Scientist: The target is a cyclophilin-like domain-containing protein from Sphingomonadaceae, possibly a single domain of it: MMTVEIVSGSRSWTVQMNDGPAARDFLAQLPLTLILKDYGGNEKIADLPHPLTRESAPEAVTPQAGDVAFYAPWGNLAIFYRDGHHSPGLIRLGQLRGDAAKFAGTEPLSVTIRRAERSE

The starting binder is a nanobody: EVQLVESGGGLVQAGGSLRLSCAASGFTVSEAYNTWYRQAPGKEREWVAAINVNGGTNYADSVKGRFTISRDNSKNTVYLQMNSLKPEDTAVYYCNVFVVREYYDVEEYWGQGTQVTVSS

Numbering sequentially along each chain, where do they meet?

Colleague: The structures and outcomes are all computed, with no measurements behind them. The binder's CDR2 lies along the target loop around P51, and Y33 in CDR1 rests on target P51, A72 and P73. CDR3 covers target P73, W74 and P88 and reaches the strands bearing Y39, E43 and Y71. Framework residues Y37 and W47 meet target R54 and T53, respectively.

Scientist: What's the predicted effect of Y33->R/Y103->F on binding?

Colleague: Strongly negative, and the variant has no reliable pose. Binder position 33 trades a ring resting on prolines for a flexible, charged chain. Binder Y103, which hydrogen-bonds to target E43 and N76, loses its hydroxyl. This trial cannot separate the two effects.

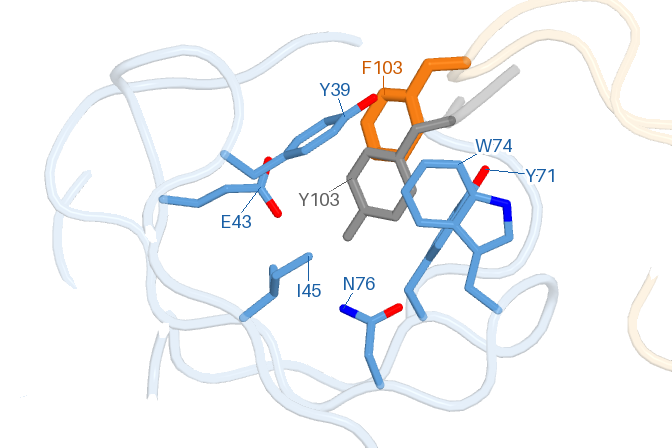
Y103->F beside target Y39, E43, Y71, W74 and N76, with the old side chain gray, the new one orange and target residues blue. In every panel, a dashed line is a polar contact in that particular model; the text counts only contacts that most of the models share.

Scientist: How does Y104->D/E108->Y stack up against the starting design?

Colleague: Far behind it in predicted binding, with no dependable placement. Binder Y104 lies against target Y39, Y71 and S87 and hydrogen-bonds to E43, whereas binder E108 only grazes target R54. An aspartate near E43 could be repelled, though either replacement may contribute.

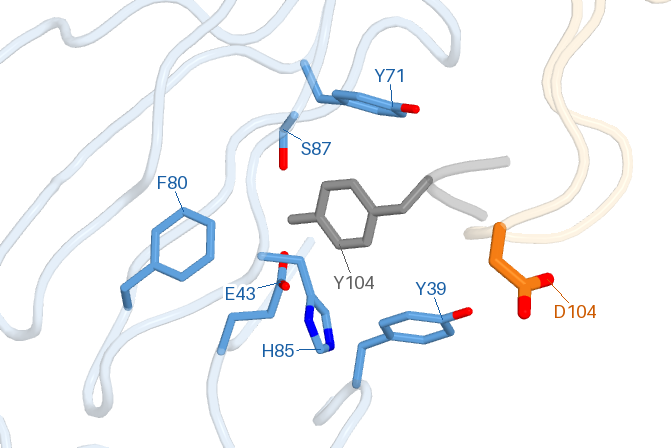
Y104->D laid onto the earlier pose, near target Y39, E43, Y71 and S87.

Scientist: How is the thermodynamic favourability of binding affected by Y33->R/G56->A?

Colleague: It is predicted to drop sharply, and the pose is uncertain. Binder G56 only skims target P49, H50 and P51, and alanine adds just a methyl. Y33->R now features in two large losses, which makes it the likelier cause without isolating it.

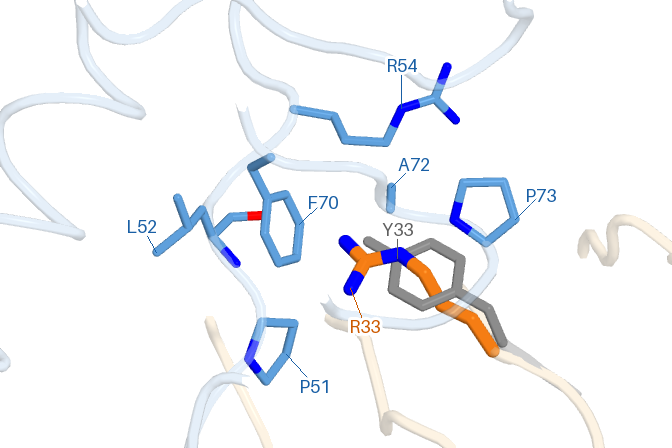
Y33->R laid onto the earlier pose, near target P51, R54, A72 and P73.

Scientist: What's G56->H/V100->S likely to do to binding?

Colleague: Likely nothing much, so the starting design stays. Binder H56 lies against target P49 and H50 and hydrogen-bonds to the P49 backbone. Binder S100 keeps valine's contact with target W74 and adds a hydrogen bond there, but gives up P73. Binder T57 also loses its backbone bond to target H50, so gains and losses may cancel.

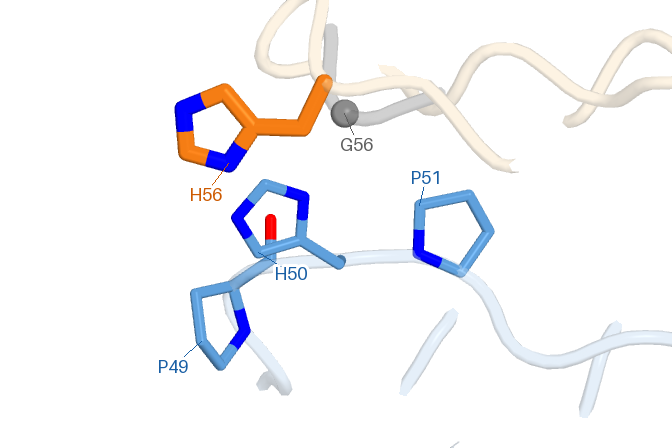
G56->H beside target P49, H50 and P51.

Scientist: Does predicted binding rise after Y33->D/Y103->W?

Colleague: No, it falls steeply, leaving no trustworthy pose. Aspartate brings a charge to where binder Y33 covers nonpolar target residues, and tryptophan enlarges the ring that sits among target Y39, Y71 and W74. Either could disturb the fit.

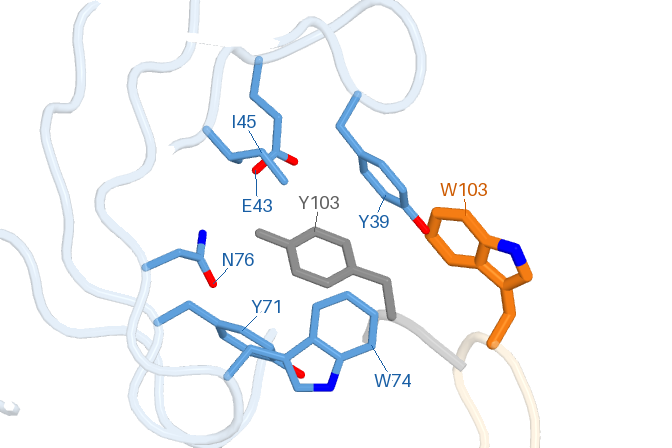
Y103->W laid onto the earlier pose, among target Y39, E43, Y71 and W74.

Scientist: Describe the change in predicted affinity from Y103->W alone.

Colleague: It holds about steady, and the replacement is not kept. The tyrosine's packing and hydrogen bonds disappear, and tryptophan finds no lasting partner. The pose shifts, bringing binder W47 onto target E55 while binder N52, T57 and F98 each lose a contact. Since this is tolerated, Y33->D probably drives the previous loss.

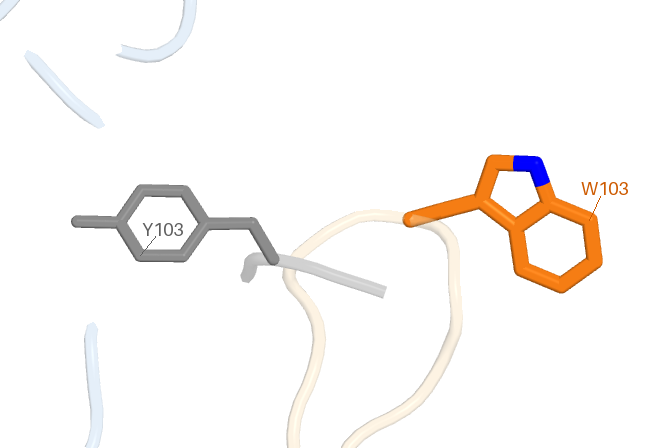
Y103->W with the old binder laid onto the new pose and no target residue close enough to draw.

Scientist: What effect is N54->F/N58->L expected to have?

Colleague: A negative one. Binder N54 hydrogen-bonds to the target's L48 backbone, and binder N58 to target D25 and the P51 backbone. Afterwards, the phenylalanine leans on target W74 and the leucine on P51, L52 and T53, while binder N52 leaves P51. The added nonpolar contact apparently fails to repay what is lost.

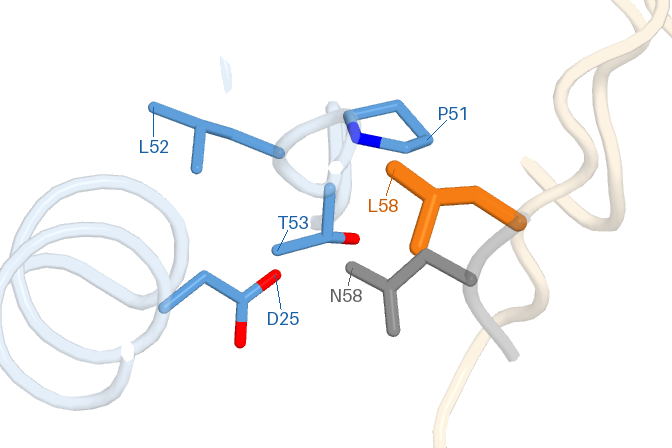
N58->L beside target D25, P51, L52 and T53.

Scientist: How does G56->F compare with the best design so far?

Colleague: Roughly level in predicted binding, so the starting design remains. Where glycine brushes the target loop, the ring settles on P51. However, binder N52 loses that proline, and binder T57 and N58 lose hydrogen bonds to target H50 and D25. Bulk seems acceptable here without bringing a net benefit.

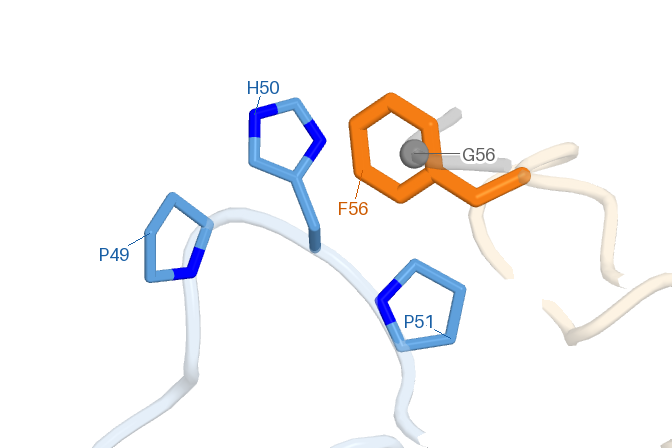
G56->F beside target P49, H50 and P51.

Scientist: Does Y103->G alter how favourable binding is?

Colleague: It is essentially unaffected in the prediction, and glycine is not adopted. Binder position 103 goes from extensive packing and hydrogen bonds to faint contact with target Y39, Y71 and W74. The contacts don't explain this tolerance, but it warns that a well-connected residue can be dispensable.

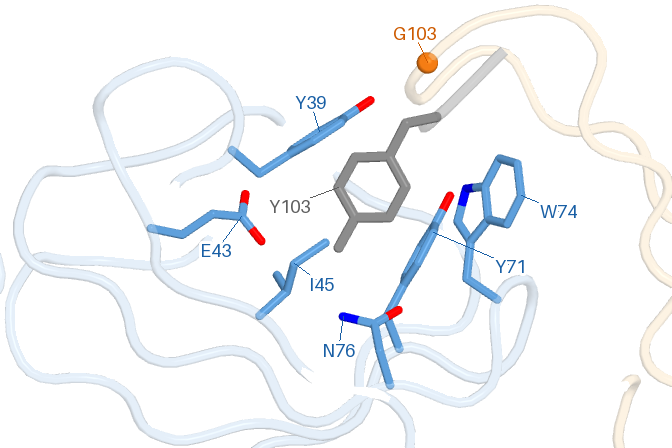
Y103->G among target Y39, E43, Y71, W74 and N76.

Scientist: What's A50->R/V100->W likely to do?

Colleague: Likely diminish binding greatly, and no convincing pose emerges. Binder A50 sits against target P51, and binder V100 against target P73 and W74. Both replacements are much larger, so crowding at either spot is plausible.

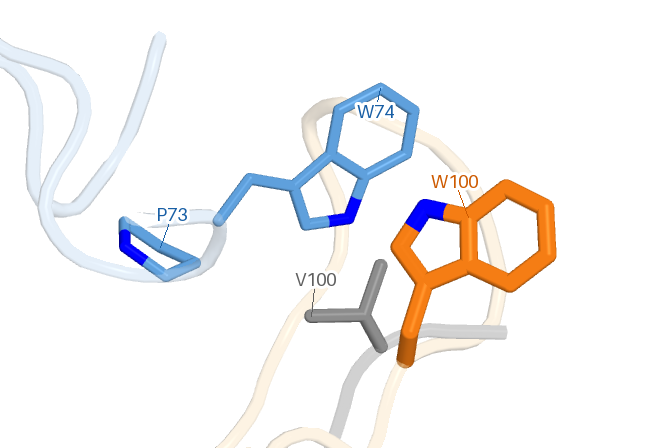
V100->W beside target P73 and W74.

Scientist: Does modelled binding rise after E102->S?

Colleague: Yes, it rises, making this the best design so far. Both glutamate and serine merely graze target W74, and binder E108 now approaches the similarly charged target E59. Those contacts don't account for the gain.

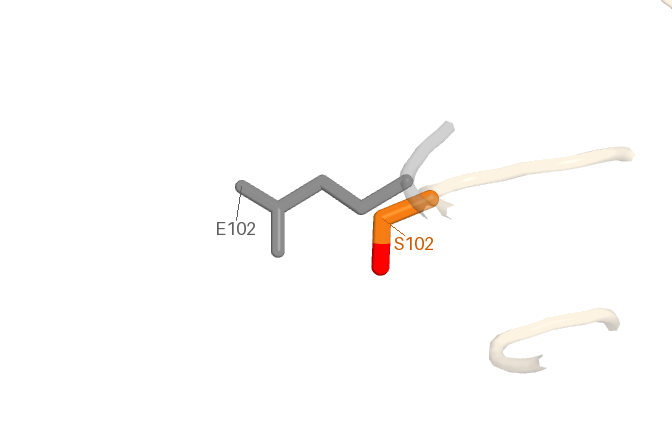
E102->S, with no target residue close enough to draw.

Scientist: With S102 carried forward, how does Y33->E change predicted affinity?

Colleague: It falls a long way. The tyrosine's packing on target A72 and P73 gives way to glancing contact with P51, F70, A72 and G75, and binder F98 loses target G89. This isolates position 33, and suggests that a carboxylate cannot stand in for a broad ring on this nonpolar patch.

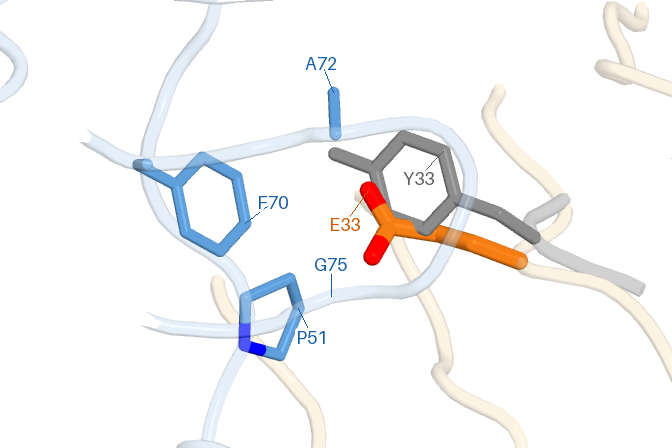
Y33->E with the old binder laid onto the new pose, near target P51, F70, A72 and G75.

Scientist: What's the computed effect of Y33->N/G56->R?

Colleague: Strongly negative, with no settled pose. Binder position 33 again loses the ring covering target A72 and P73, while arginine replaces a glycine that hardly reaches target P51. Asparagine is neutral, so losing the ring may be harmful even without adding charge, although the arginine could share the blame.

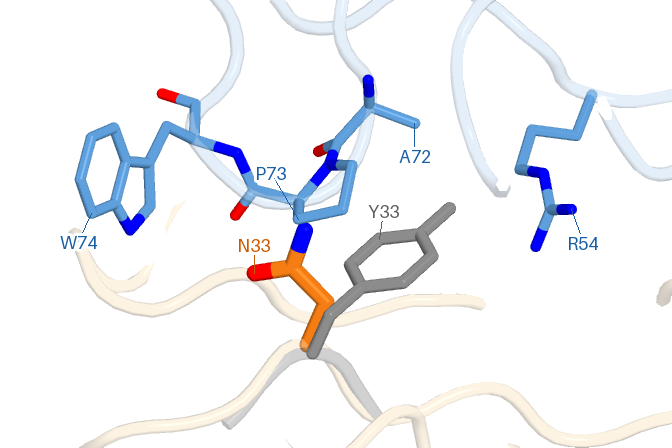
Y33->N laid onto the earlier pose, near target R54, A72, P73 and W74.

Scientist: Where does T57->I/F98->H stand against the best design so far?

Colleague: Behind it in predicted binding. Binder position 57 only brushes target P51 either way. Binder F98 spans target R54, P73, P88 and G89, whereas the smaller, more polar histidine keeps just P88, a plausible source of the loss. Elsewhere, binder N58 gains a hydrogen bond to the target's L52 backbone, and binder D61 nears the acidic target E55.

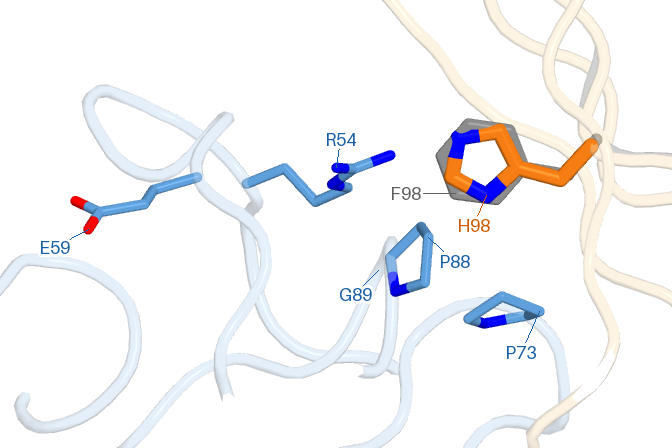
F98->H beside target R54, P73, P88 and G89.

Scientist: What happens to the favourability of binding with Y104->F/D105->S?

Colleague: It is predicted to go down. Binder Y104 hydrogen-bonds to target E43, while phenylalanine, lacking the hydroxyl, rests on target H85. Binder Y103 also moves onto H85, leaving target I45, Y71 and W74. Binder position 105 has no stable contact before or after. The hydroxyl may help position CDR3, but D105->S could also reshape the loop.

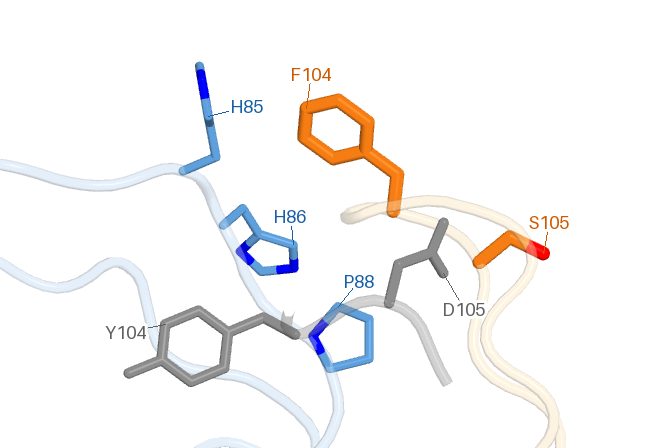
Y104->F/D105->S with the old binder laid onto the new pose, near target H85, H86 and P88.

Scientist: What's S102->D/Y103->R likely to do to binding?

Colleague: Likely enhance it, and both replacements are carried forward. Where serine grazes target W74, binder D102 hydrogen-bonds to target Y39. Binder R103 still lies against target Y39, Y71 and W74, gives up I45 and N76, and replaces the hydrogen bond to E43 with a salt bridge. Arginine's flat, positive end suits an acid surrounded by aromatic rings, though neither replacement can take sole credit. Binder N58 and D61 also gain hydrogen bonds to target L52 and E55, while binder F98 loses target P73.

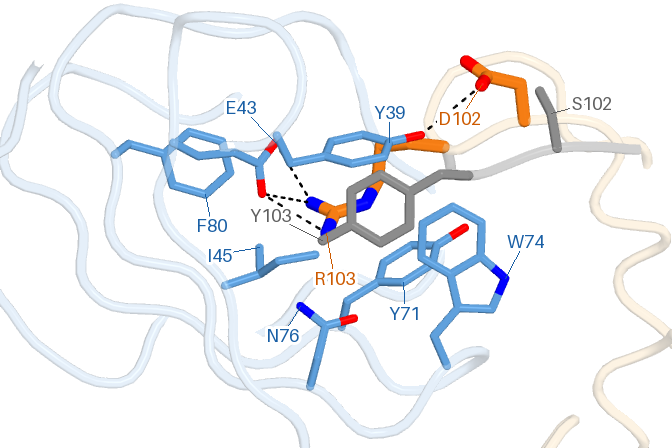
S102->D/Y103->R among target Y39, E43, Y71, W74 and N76.

Scientist: Does predicted binding rise after Y33->R/F98->Q?

Colleague: No, it falls heavily, and the binder cannot be placed reliably. Binder Y33 now covers target R54, A72 and P73, and binder F98 covers target P88 and G89. Both rings give way to polar chains, and the new arginine might also repel target R54.

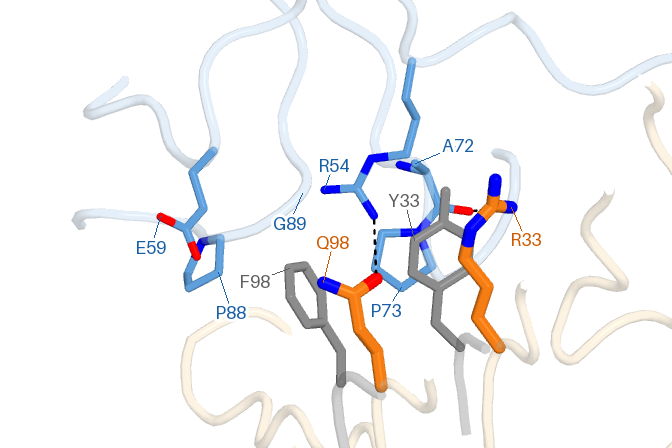
Y33->R/F98->Q near target R54, A72, P73, P88 and G89.

Scientist: Describe the change in predicted affinity from N58->S/E107->D.

Colleague: It rises, and both replacements are kept. Binder N58 rests on target P51 and hydrogen-bonds to the L52 backbone, whereas serine only skims P51, L52 and T53. Binder position 107 has no persistent contact with either acid. Both side chains get shorter, but the contacts leave the improvement unexplained.

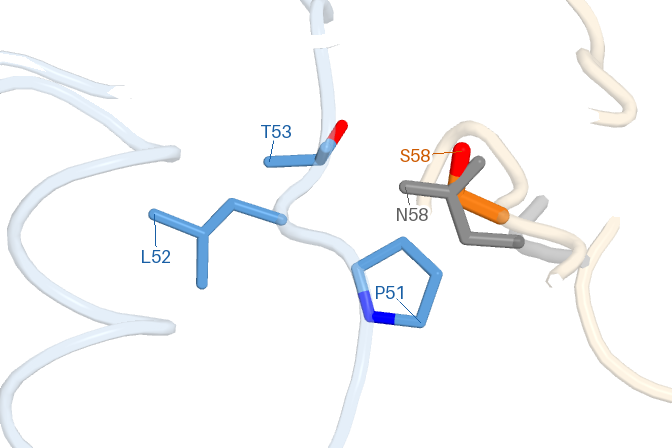
N58->S beside target P51, L52 and T53.

Scientist: Which design comes out best overall?

Colleague: The one carrying N58->S/E102->D/Y103->R/E107->D relative to the start. It is predicted to bind far better, with a confidently modelled interface: EVQLVESGGGLVQAGGSLRLSCAASGFTVSEAYNTWYRQAPGKEREWVAAINVNGGTSYADSVKGRFTISRDNSKNTVYLQMNSLKPEDTAVYYCNVFVVRDRYDVDEYWGQGTQVTVSS

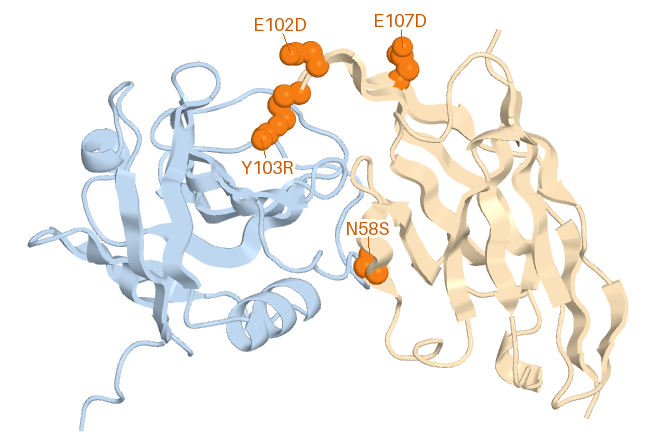
The final complex, with the target pale blue, the binder pale orange and side chains that differ from the start as orange spheres.

Scientist: So what does this target want from a binder?

Colleague: The predictions most clearly favour keeping tyrosine at binder position 33, over target R54, A72 and P73, although no other ring is tried there. Paired replacements also point to phenylalanine at 98, against target P88, and tyrosine at 104, which ends up hydrogen-bonded to target N42 and resting on H85. Binder position 103 is tolerant, but arginine there together with aspartate at 102 is favoured, giving target E43 a salt bridge and Y39 a hydrogen bond.

Around these, binder V53, V100 and V106 provide compact nonpolar cover for target P73, W74 and P88, binder N54 hydrogen-bonds to the W74 backbone, and framework Y37 and W47 hold the target loop around R54. The shorter binder pair S58 and D107 is also preferred, for unclear reasons.

The predictions argue against charged or small polar residues at binder position 33, bulky ones at 50 and 100 together, and hydrophobic ones at 54 and 58 together. They show no gain from a ring at 56, so extra contact alone is a poor reason to keep a replacement.